Swaps in a minibinder against a DinB-like protein

The target, a bacterial DinB-like domain-containing protein: MTTSLTPFFAGWDVHHQRIVKMIAPLTHEQLLLQSAPHMWHVSILAAHVIGARAFWFHEIMHEGPPEIAGWSGLDDFEESARPVERLVQGLNETWAMIAAVLDRCTLADLDATFERVYPTHMRIFTRQSLIMRVLTHDAHHGGEISQILGMHGVTAIDW

The starting binder, 89 residues long: GRDFDYFKRRELAESLFDEDELTEDQLEFIEEIFEELAEELIEELEEKYPGFRENDYGQYRLEYVKEFKENDNGENVLQVTVYLVKDRW

Folding the sequences together gives this model.
């Protein structure tokens, strides 16, 4: 009997939906809120979540449709605009990719390996390690977004 | 990918170095060149993308590559390159 990964990660779907619910109602001004003058603001943090999902799943693990490639740079310094609509679209498209991977893969697929090539070296990652990396990354930066919104009195979504 | 998109590079005459074994002084010189290239790269990015140092650089680190090679003109050089690498965490 072969069970997909989805049941083991059901809380991730809930967490993803809570990130979308935090972002979707924000005004342009609220996207620029930050915890301090030199810290990332909400829109960059959301873009960073999207970019990491796209980088690790699409560029490194070769998952999802070709249009995912456009999301890996959303948090790059070249990017000039991150309106709410684009952030929500990026969150949902990258999540659809992740969900499809979780539905397709089983425990046997966790040992698969992937490379990231750096200028000086390369590193090998297992699928298991990349799934955990992206999950914890989502949670870490989602918490930062929630904290910034709460600090500024924006109505928080019940977790 | 993006880890190779932004860099600064310099070629140094191979004759300046003991190619079989770099001395401490030669390593210090190479390090000074790396530091110069790193600042040039960051200054160029800041000029083109105002706020890069304050808002974006924290997502990146610098990786330093040196390589003895023959360049496209047939000259023996030590090629030194500084790459901007996105941390992805």
């Amino acid at each position: 009997m072969t069970t997909s990964l989805t049941p083991f990660f059901a809380g991730w779907d809930v967490h993803h939906q809570r990130i979308v619910k935090m972002i979707a109602p924000l005004t342009h001004e609220q996207l620029l809120l930050q915890s301090a003058p030199h810290m990332w603001h909400v829109s960059i943090l959301a873009a960073h979540v999207i970019g990491a999902r796209a980088f690790w799943f699409h560029e490194i693990m070769h998952e999802g449709p070709p249009e995912i490639a456009g999301w890996s740079g959303l948090d790059d310094f070249e990017e000039s605009a991150r309106p709410v609509e684009r952030l929500v679209q990026g969150l949902n498209e990258t999540w659809a990719m992740i969900a499809a991977v979780l539905d397709r893969c089983t425990l046997a697929d966790l040992d698969a390996t992937f490379e990231r090539v750096y200028p000086t070296h390369m590193r090998i990652f297992t699928r298991q390690s990349l799934i955990m990396r992206v999950l914890t990354h989502d949670a870490h930066h989602g918490g930062e977004i929630s904290q910034i919104l709460g600090m500024h009195g924006v109505t928080a979504i019940d977790w | 990918g993006r880890d190779f998109d932004y860099f600064k590079r310099r070629e140094l005459a191979e004759s300046l170095f003991d190619e079989d074994e770099l001395t401490e002084d030669q390593l210090e010189f190479i390090e000074e060149i790396f530091e110069e290239l790193a600042e040039e790269l960051i200054e160029e990015l800041e000029e083109k993308y105002p706020g890069f140092r304050e808002n974006d650089y924290g997502q990146y680190r610098l990786e330093y590559v040196k390589e003895f090679k023959e360049n496209d003109n047939g000259e023996n050089v030590l090629q030194v390159t500084v790459y901007l690498v996105k941390d992805r965490w």

The target's site includes a loop carrying Asp75, Asp76, Phe77 and Glu78, with Trp40 nearby. A second stretch runs from Arg116 through Tyr118 and Pro119 to Thr120, and helices supply His48, Ala52, Phe55 and Trp56. All structures and binding effects here are computed, not measured, and may be mistaken.

1. What's the likely effect of R2L+K86Y+W89F? Likely a large loss in binding. The binder's Arg2 gives up its salt bridge to the target's Asp76, and Lys86 its bridges to Asp75 and Asp76. Phe89 rests on the target's His140 instead of Thr136 and His137, and the binder shifts. Removing two positive charges from an acidic patch is a plausible cause, though no swap is isolated.

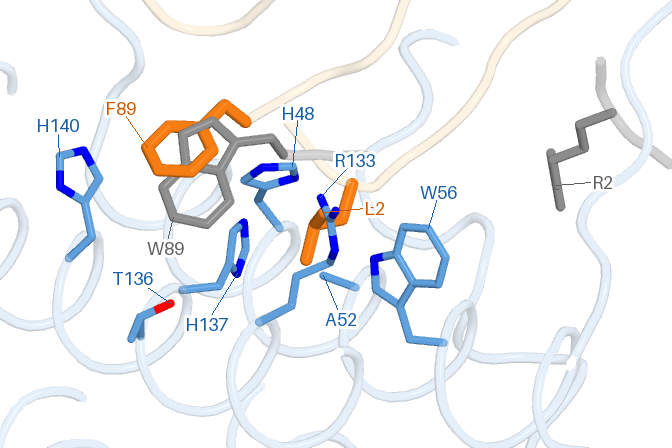
W89F and R2L with the target's His48, Thr136, His137 and His140, showing old side chains in gray, new ones in orange and target residues in blue. Here and below, any dashes link polar atoms that lie close in one sampled model; some don't hold up in repeat predictions, and the text doesn't count them.

2. Does R2P leave binding increased, decreased or unchanged? Decreased, in the prediction. Proline makes no lasting contact where arginine paired with the target's Asp76, and the binder's Tyr60 also loses its hydrogen bond to that aspartate. This suggests that a long, positive side chain is useful here.

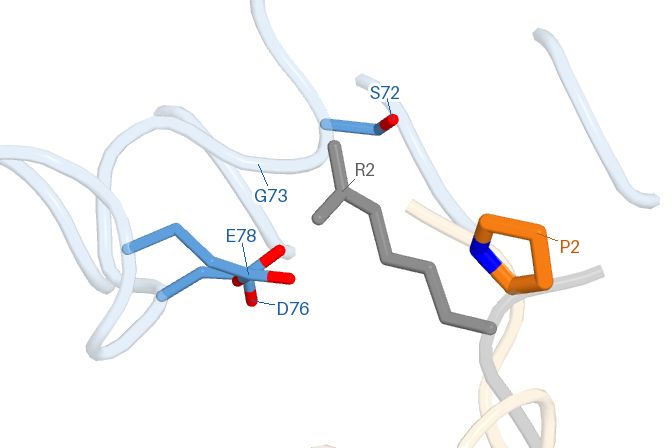
R2P with the target's Ser72, Asp76 and Glu78.

3. Would E54D+K86Y+R88D help or hurt the interaction? Hurt badly, the prediction says. The mutant cannot be placed reliably on the target, so its contacts are unknown. The binder's Glu54 only grazed the target, but Lys86 paired with the target's Asp75 and Asp76, and Arg88 lay against Phe55 and Trp56. A more negative binder may suit this acidic neighborhood poorly.

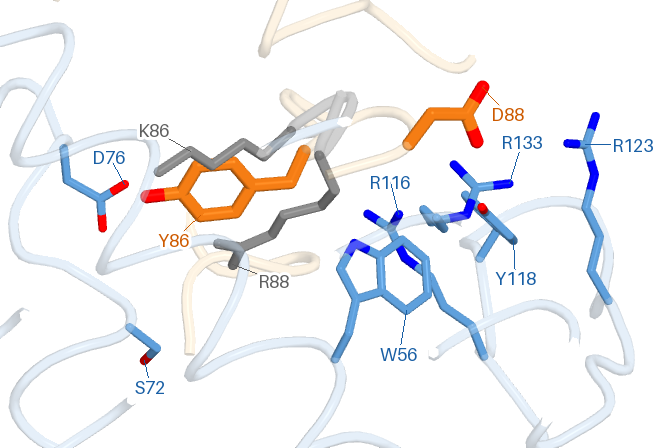
R88D and K86Y, overlaid on the earlier design's pose, with the target's Trp56, Asp76 and Arg116.

4. Does R88I hurt or help binding? It is predicted to help. The binder's Arg88 lay against the target's Phe55 and Trp56 and hydrogen-bonded to Ser72, but it also sat close to the positive Arg116. Isoleucine only brushes the target's His48, so the gain may come from relieving charge repulsion. This mutant becomes the best design so far.

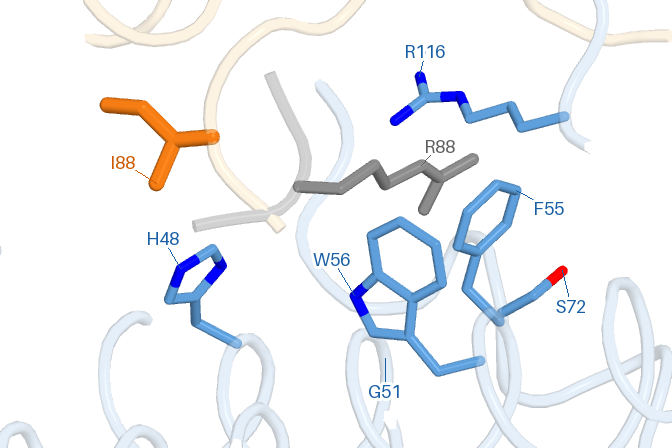
R88I with the target's His48, Phe55, Trp56 and Arg116.

5. What's the expected effect of D3G+D56W+I88Y, in brief? Strongly negative. The binder's new Trp56 spreads from the target's Phe77 to Trp40, Ile44 and their neighbors, while Tyr88 covers the target's Ala52, Phe55 and Trp56. Glycine, however, removes the salt bridge from the binder's Asp3 to the target's Arg116 and may loosen the binder's N-terminal loop. The added packing evidently does not compensate.

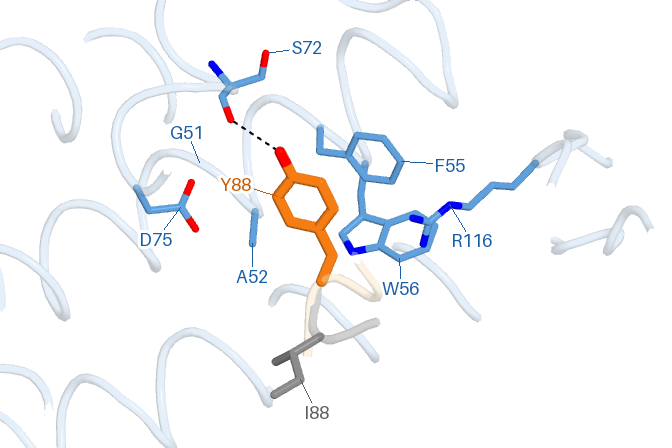
I88Y with the target's Ala52, Phe55, Trp56 and Ser72.

6. If we introduce D3G+Y6I+I88Y, should we expect the binder to improve? No, expect a steep decline. The bridge to the target's Arg116 goes again, as does the one from the binder's Arg2 to Asp76. Ile6 only skims the target's Phe77 and Glu78, where tyrosine packed and made a hydrogen bond. Tyr88 again covers the target's Ala52 and Phe55. D3G and I88Y appear in both this mutant and the previous one, so their effects are entangled.

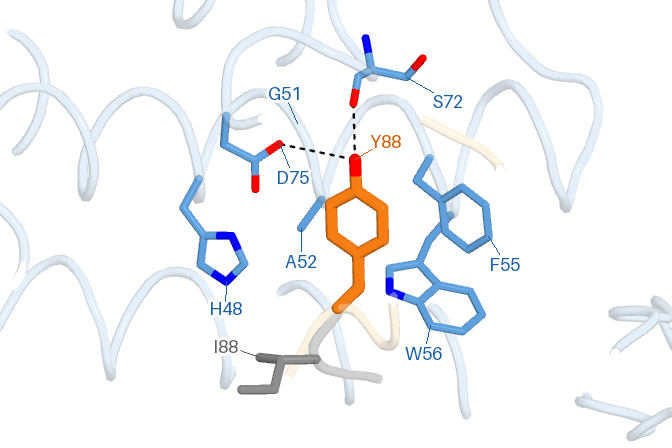
I88Y with the target's Gly51, Ala52, Phe55 and Ser72.

7. What is Y6F+E54K+N55Q likely to do? Likely weaken binding. The binder's Phe6 still lies against the target's Phe77 and Glu78 but lacks the hydroxyl that bonded to Glu78. Gln55 keeps the backbone hydrogen bond to the target's Trp40, and Lys54 just reaches His38. The binder's Arg2 also loses a salt bridge to Glu78, so weaker polar contact with that glutamate may contribute.

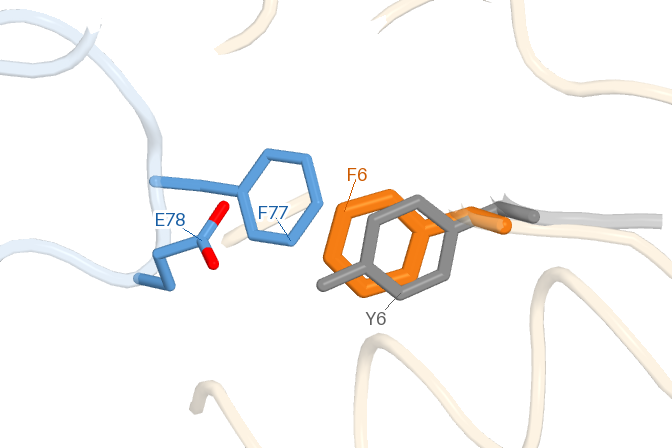
Y6F with the target's Phe77 and Glu78.

8. With D3E+Y49K+K86R, is binding increased, decreased or unchanged? Predicted to be greatly decreased. The binder's Glu3 still pairs with the target's Arg116, but Arg86 bridges only to Asp75, where lysine also reached Asp76. Lys49 keeps the target's Phe77 but loses tyrosine's contact with Glu78, and the binder shifts. Side-chain shape may matter here as well as charge.

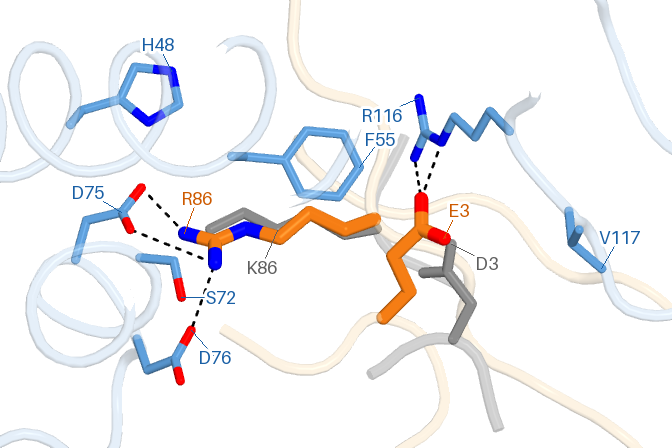
K86R and D3E with the target's Asp75, Asp76 and Arg116.

9. Would D56W help or hurt? Neither, really, as modelled. The binder's Asp56 touched only the target's Phe77, whereas tryptophan also reaches Trp40, Ile44, Asp75, Asp76 and Arg82. The contacts do not explain why so much packing brings no clear gain. The swap is not kept.

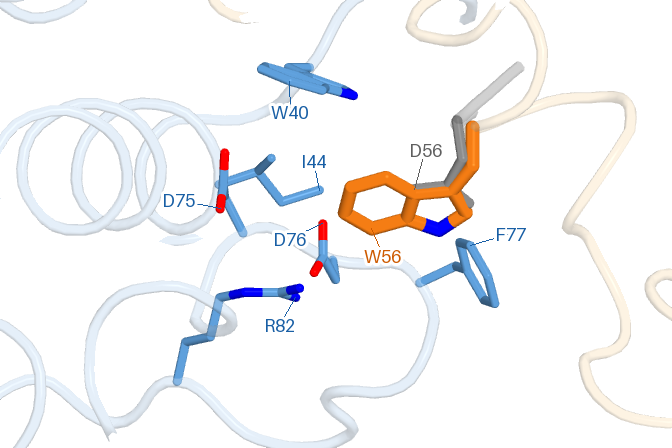
D56W with the target's Trp40, Ile44, Phe77 and Arg82.

10. Say whether Y49I+Q59H+W89F hurts or helps binding. It is predicted to hurt severely. No dependable placement emerges for this mutant. Beforehand, the binder's Tyr49 rests on the target's Phe77 and Glu78, Gln59 on Trp40, and Trp89 on Ala52, Phe55 and Trp56. Shrinking two aromatic side chains may remove too much support, but the blame cannot be divided.

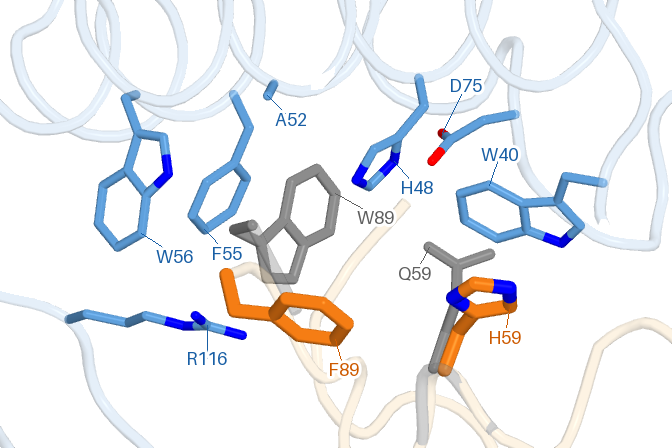
W89F and Q59H, overlaid on the earlier design's pose, with the target's Trp40, Phe55 and Trp56.

11. What's the computed effect of D56I+Q59Y+Y64Q? Very negative. Each new binder residue keeps its predecessor's partner on the target: Ile56 has Phe77, Tyr59 has Trp40, and Gln64 is at the fringe of Thr120. The losses appear elsewhere, including the hydrogen bond from the binder's Tyr60 to the target's Asp76. The contacts offer little explanation for so large a drop.

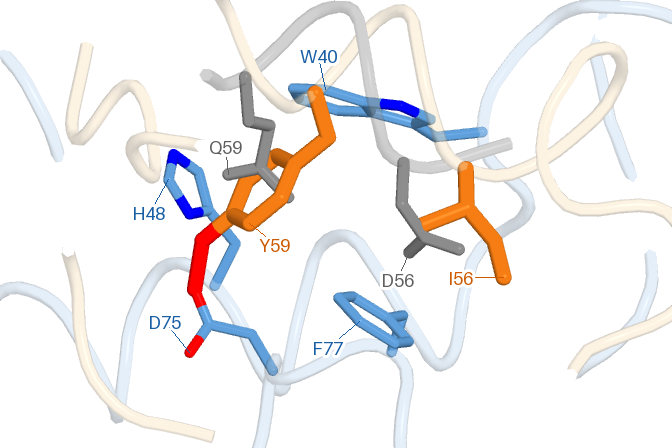
Q59Y and D56I with the target's Trp40, Asp75 and Phe77.

12. Should we expect Y6I+N55K+D56W to improve the binder? Yes, improvement is expected. The binder's Lys55 keeps the backbone hydrogen bond to the target's Trp40 and now also lies against it, while the new tryptophan spans Trp40, Ile44 and Phe77. Ile6 holds the target's Phe77 but lets go of Glu78. Since D56W alone changed little, the gain probably needs one or both of the other swaps. All three are carried forward in the new best design so far.

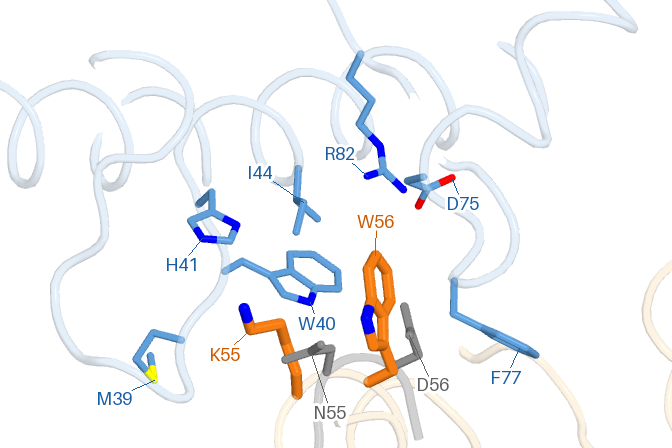
D56W and N55K with the target's Trp40, Ile44 and Phe77.

13. What's the likely effect of G1S+R61H+I88Y? Likely a gain in binding. The binder's Tyr88 meets the target's Ala52, Phe55 and Arg116, where isoleucine had settled on Ala52, Phe55 and Trp56. Ser1 makes only glancing contact, and His61 touches the target's Tyr118 less than arginine did. No single swap can be credited, but tyrosine can evidently fit, which points suspicion at D3G in mutants 5 and 6. This becomes the best design so far.

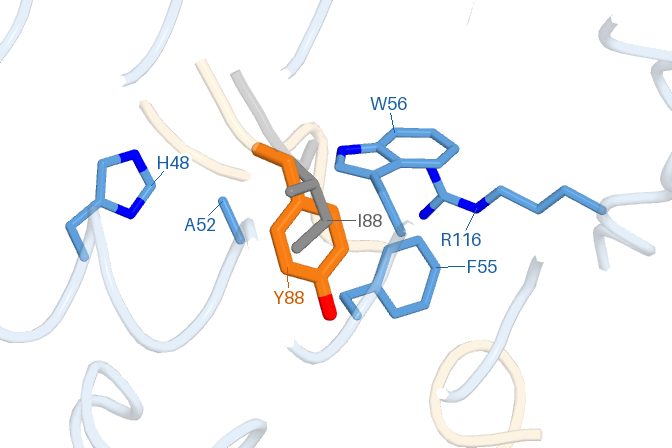
I88Y with the target's Ala52, Phe55, Trp56 and Arg116.

14. Is binding increased, decreased or unchanged by I6T+Y83H+L84F? Sharply decreased, by prediction. The binder's smaller, more polar Thr6 nearly leaves the target's Phe77, and Phe84 loses leucine's light touch on it. His83 stays on the target's Pro119, but the binder's Arg2 no longer pairs with Asp76. Poorer hydrophobic cover for Phe77 may be part of the cost.

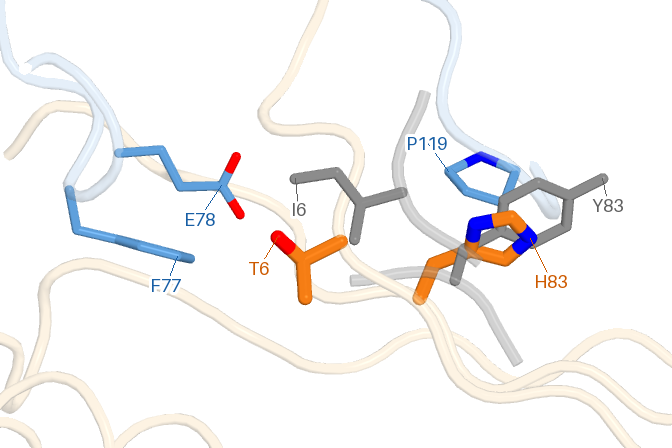
I6T and Y83H with the target's Phe77, Glu78 and Pro119.

15. Would Y49F+E54Q+E63K help or hurt the interaction? It is expected to hurt a great deal. The binder's Phe49 and Gln54 keep their predecessors' contacts. Lys63, however, loses glutamate's hydrogen bonds to the backbone and side chain of the target's Thr120, and lies against Pro119 and His121. Lysine cannot accept those bonds, making E63K the likeliest cause, though it is not tested alone.

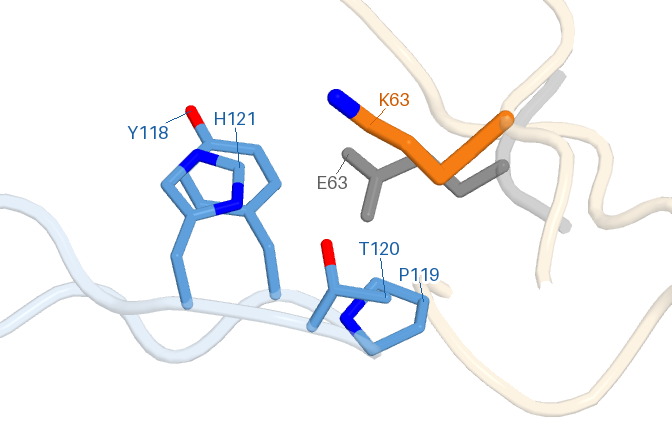
E63K with the target's Tyr118, Pro119, Thr120 and His121.

16. Does Q59N hurt or help binding? Neither, in the prediction. The binder's shorter amide still rests on the target's Trp40, which may be why trimming it matters little. The best design so far keeps glutamine.

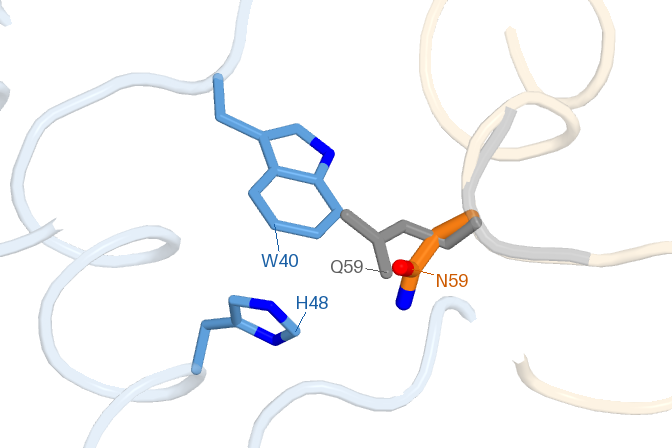
Q59N with the target's Trp40 and His48.

17. What's the predicted effect of Y83P? Negative. The binder's residue 83 still touches the target's Pro119, so that contact does not explain the loss. Proline lacks a backbone NH and may disturb the binder strand that also carries Val85 and Lys86. Tyrosine stays.

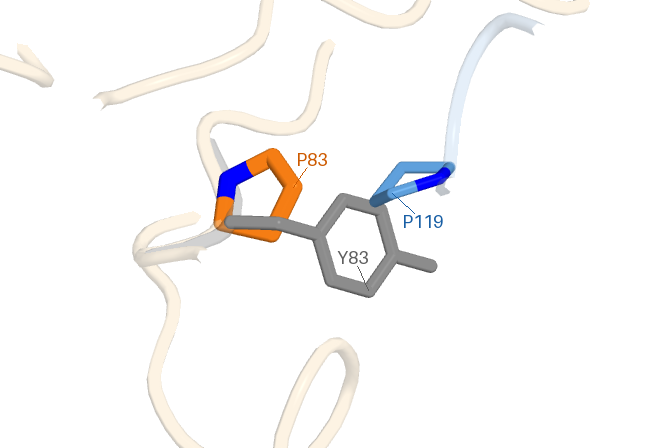
Y83P with the target's Pro119.

The best design overall is mutant 13, which differs from the start by G1S+Y6I+N55K+D56W+R61H+R88Y and is predicted to bind far better, in a confidently modelled complex.

Its sequence: SRDFDIFKRRELAESLFDEDELTEDQLEFIEEIFEELAEELIEELEEKYPGFREKWYGQYHLEYVKEFKENDNGENVLQVTVYLVKDYW

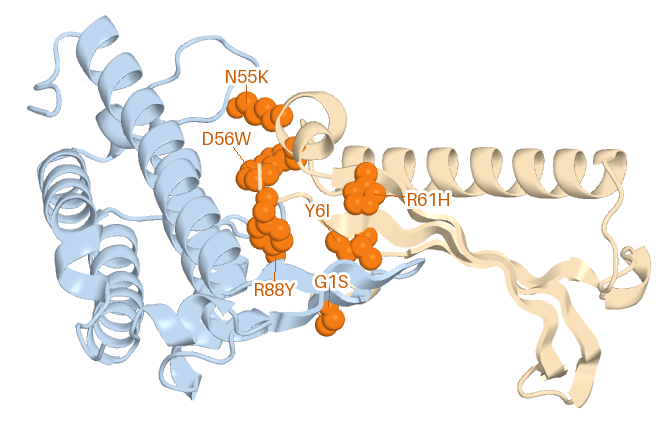
The whole final complex, with the target pale blue, the binder pale orange and side chains that differ from the start as orange spheres.

The predictions favor a binder that surrounds the target's Phe77 with hydrophobic side chains, here Ile6, Leu45, Tyr49, Phe52, Trp56 and Tyr60. The binder's Phe4, Val65, Tyr83 and Val85 similarly cover the target's Pro119. The binder's Lys55 and Gln59 sit by the target's Trp40, and asparagine serves about equally well at 59.

They also favor matched polar partners: the binder's Arg2 and Lys86 for the target's Asp75 and Asp76 patch, Asp3 for Arg116, and Glu63 for Thr120. At binder position 88, they prefer isoleucine or tyrosine near the target's Phe55 to a positive charge beside Arg116, with tryptophan retained at 89.

They disfavor proline at binder positions 2 and 83. On the weaker evidence of combined swaps, they also disfavor replacing Asp3, Glu63 or Lys86, or shrinking Trp89. Extra packing alone does not guarantee a predicted gain.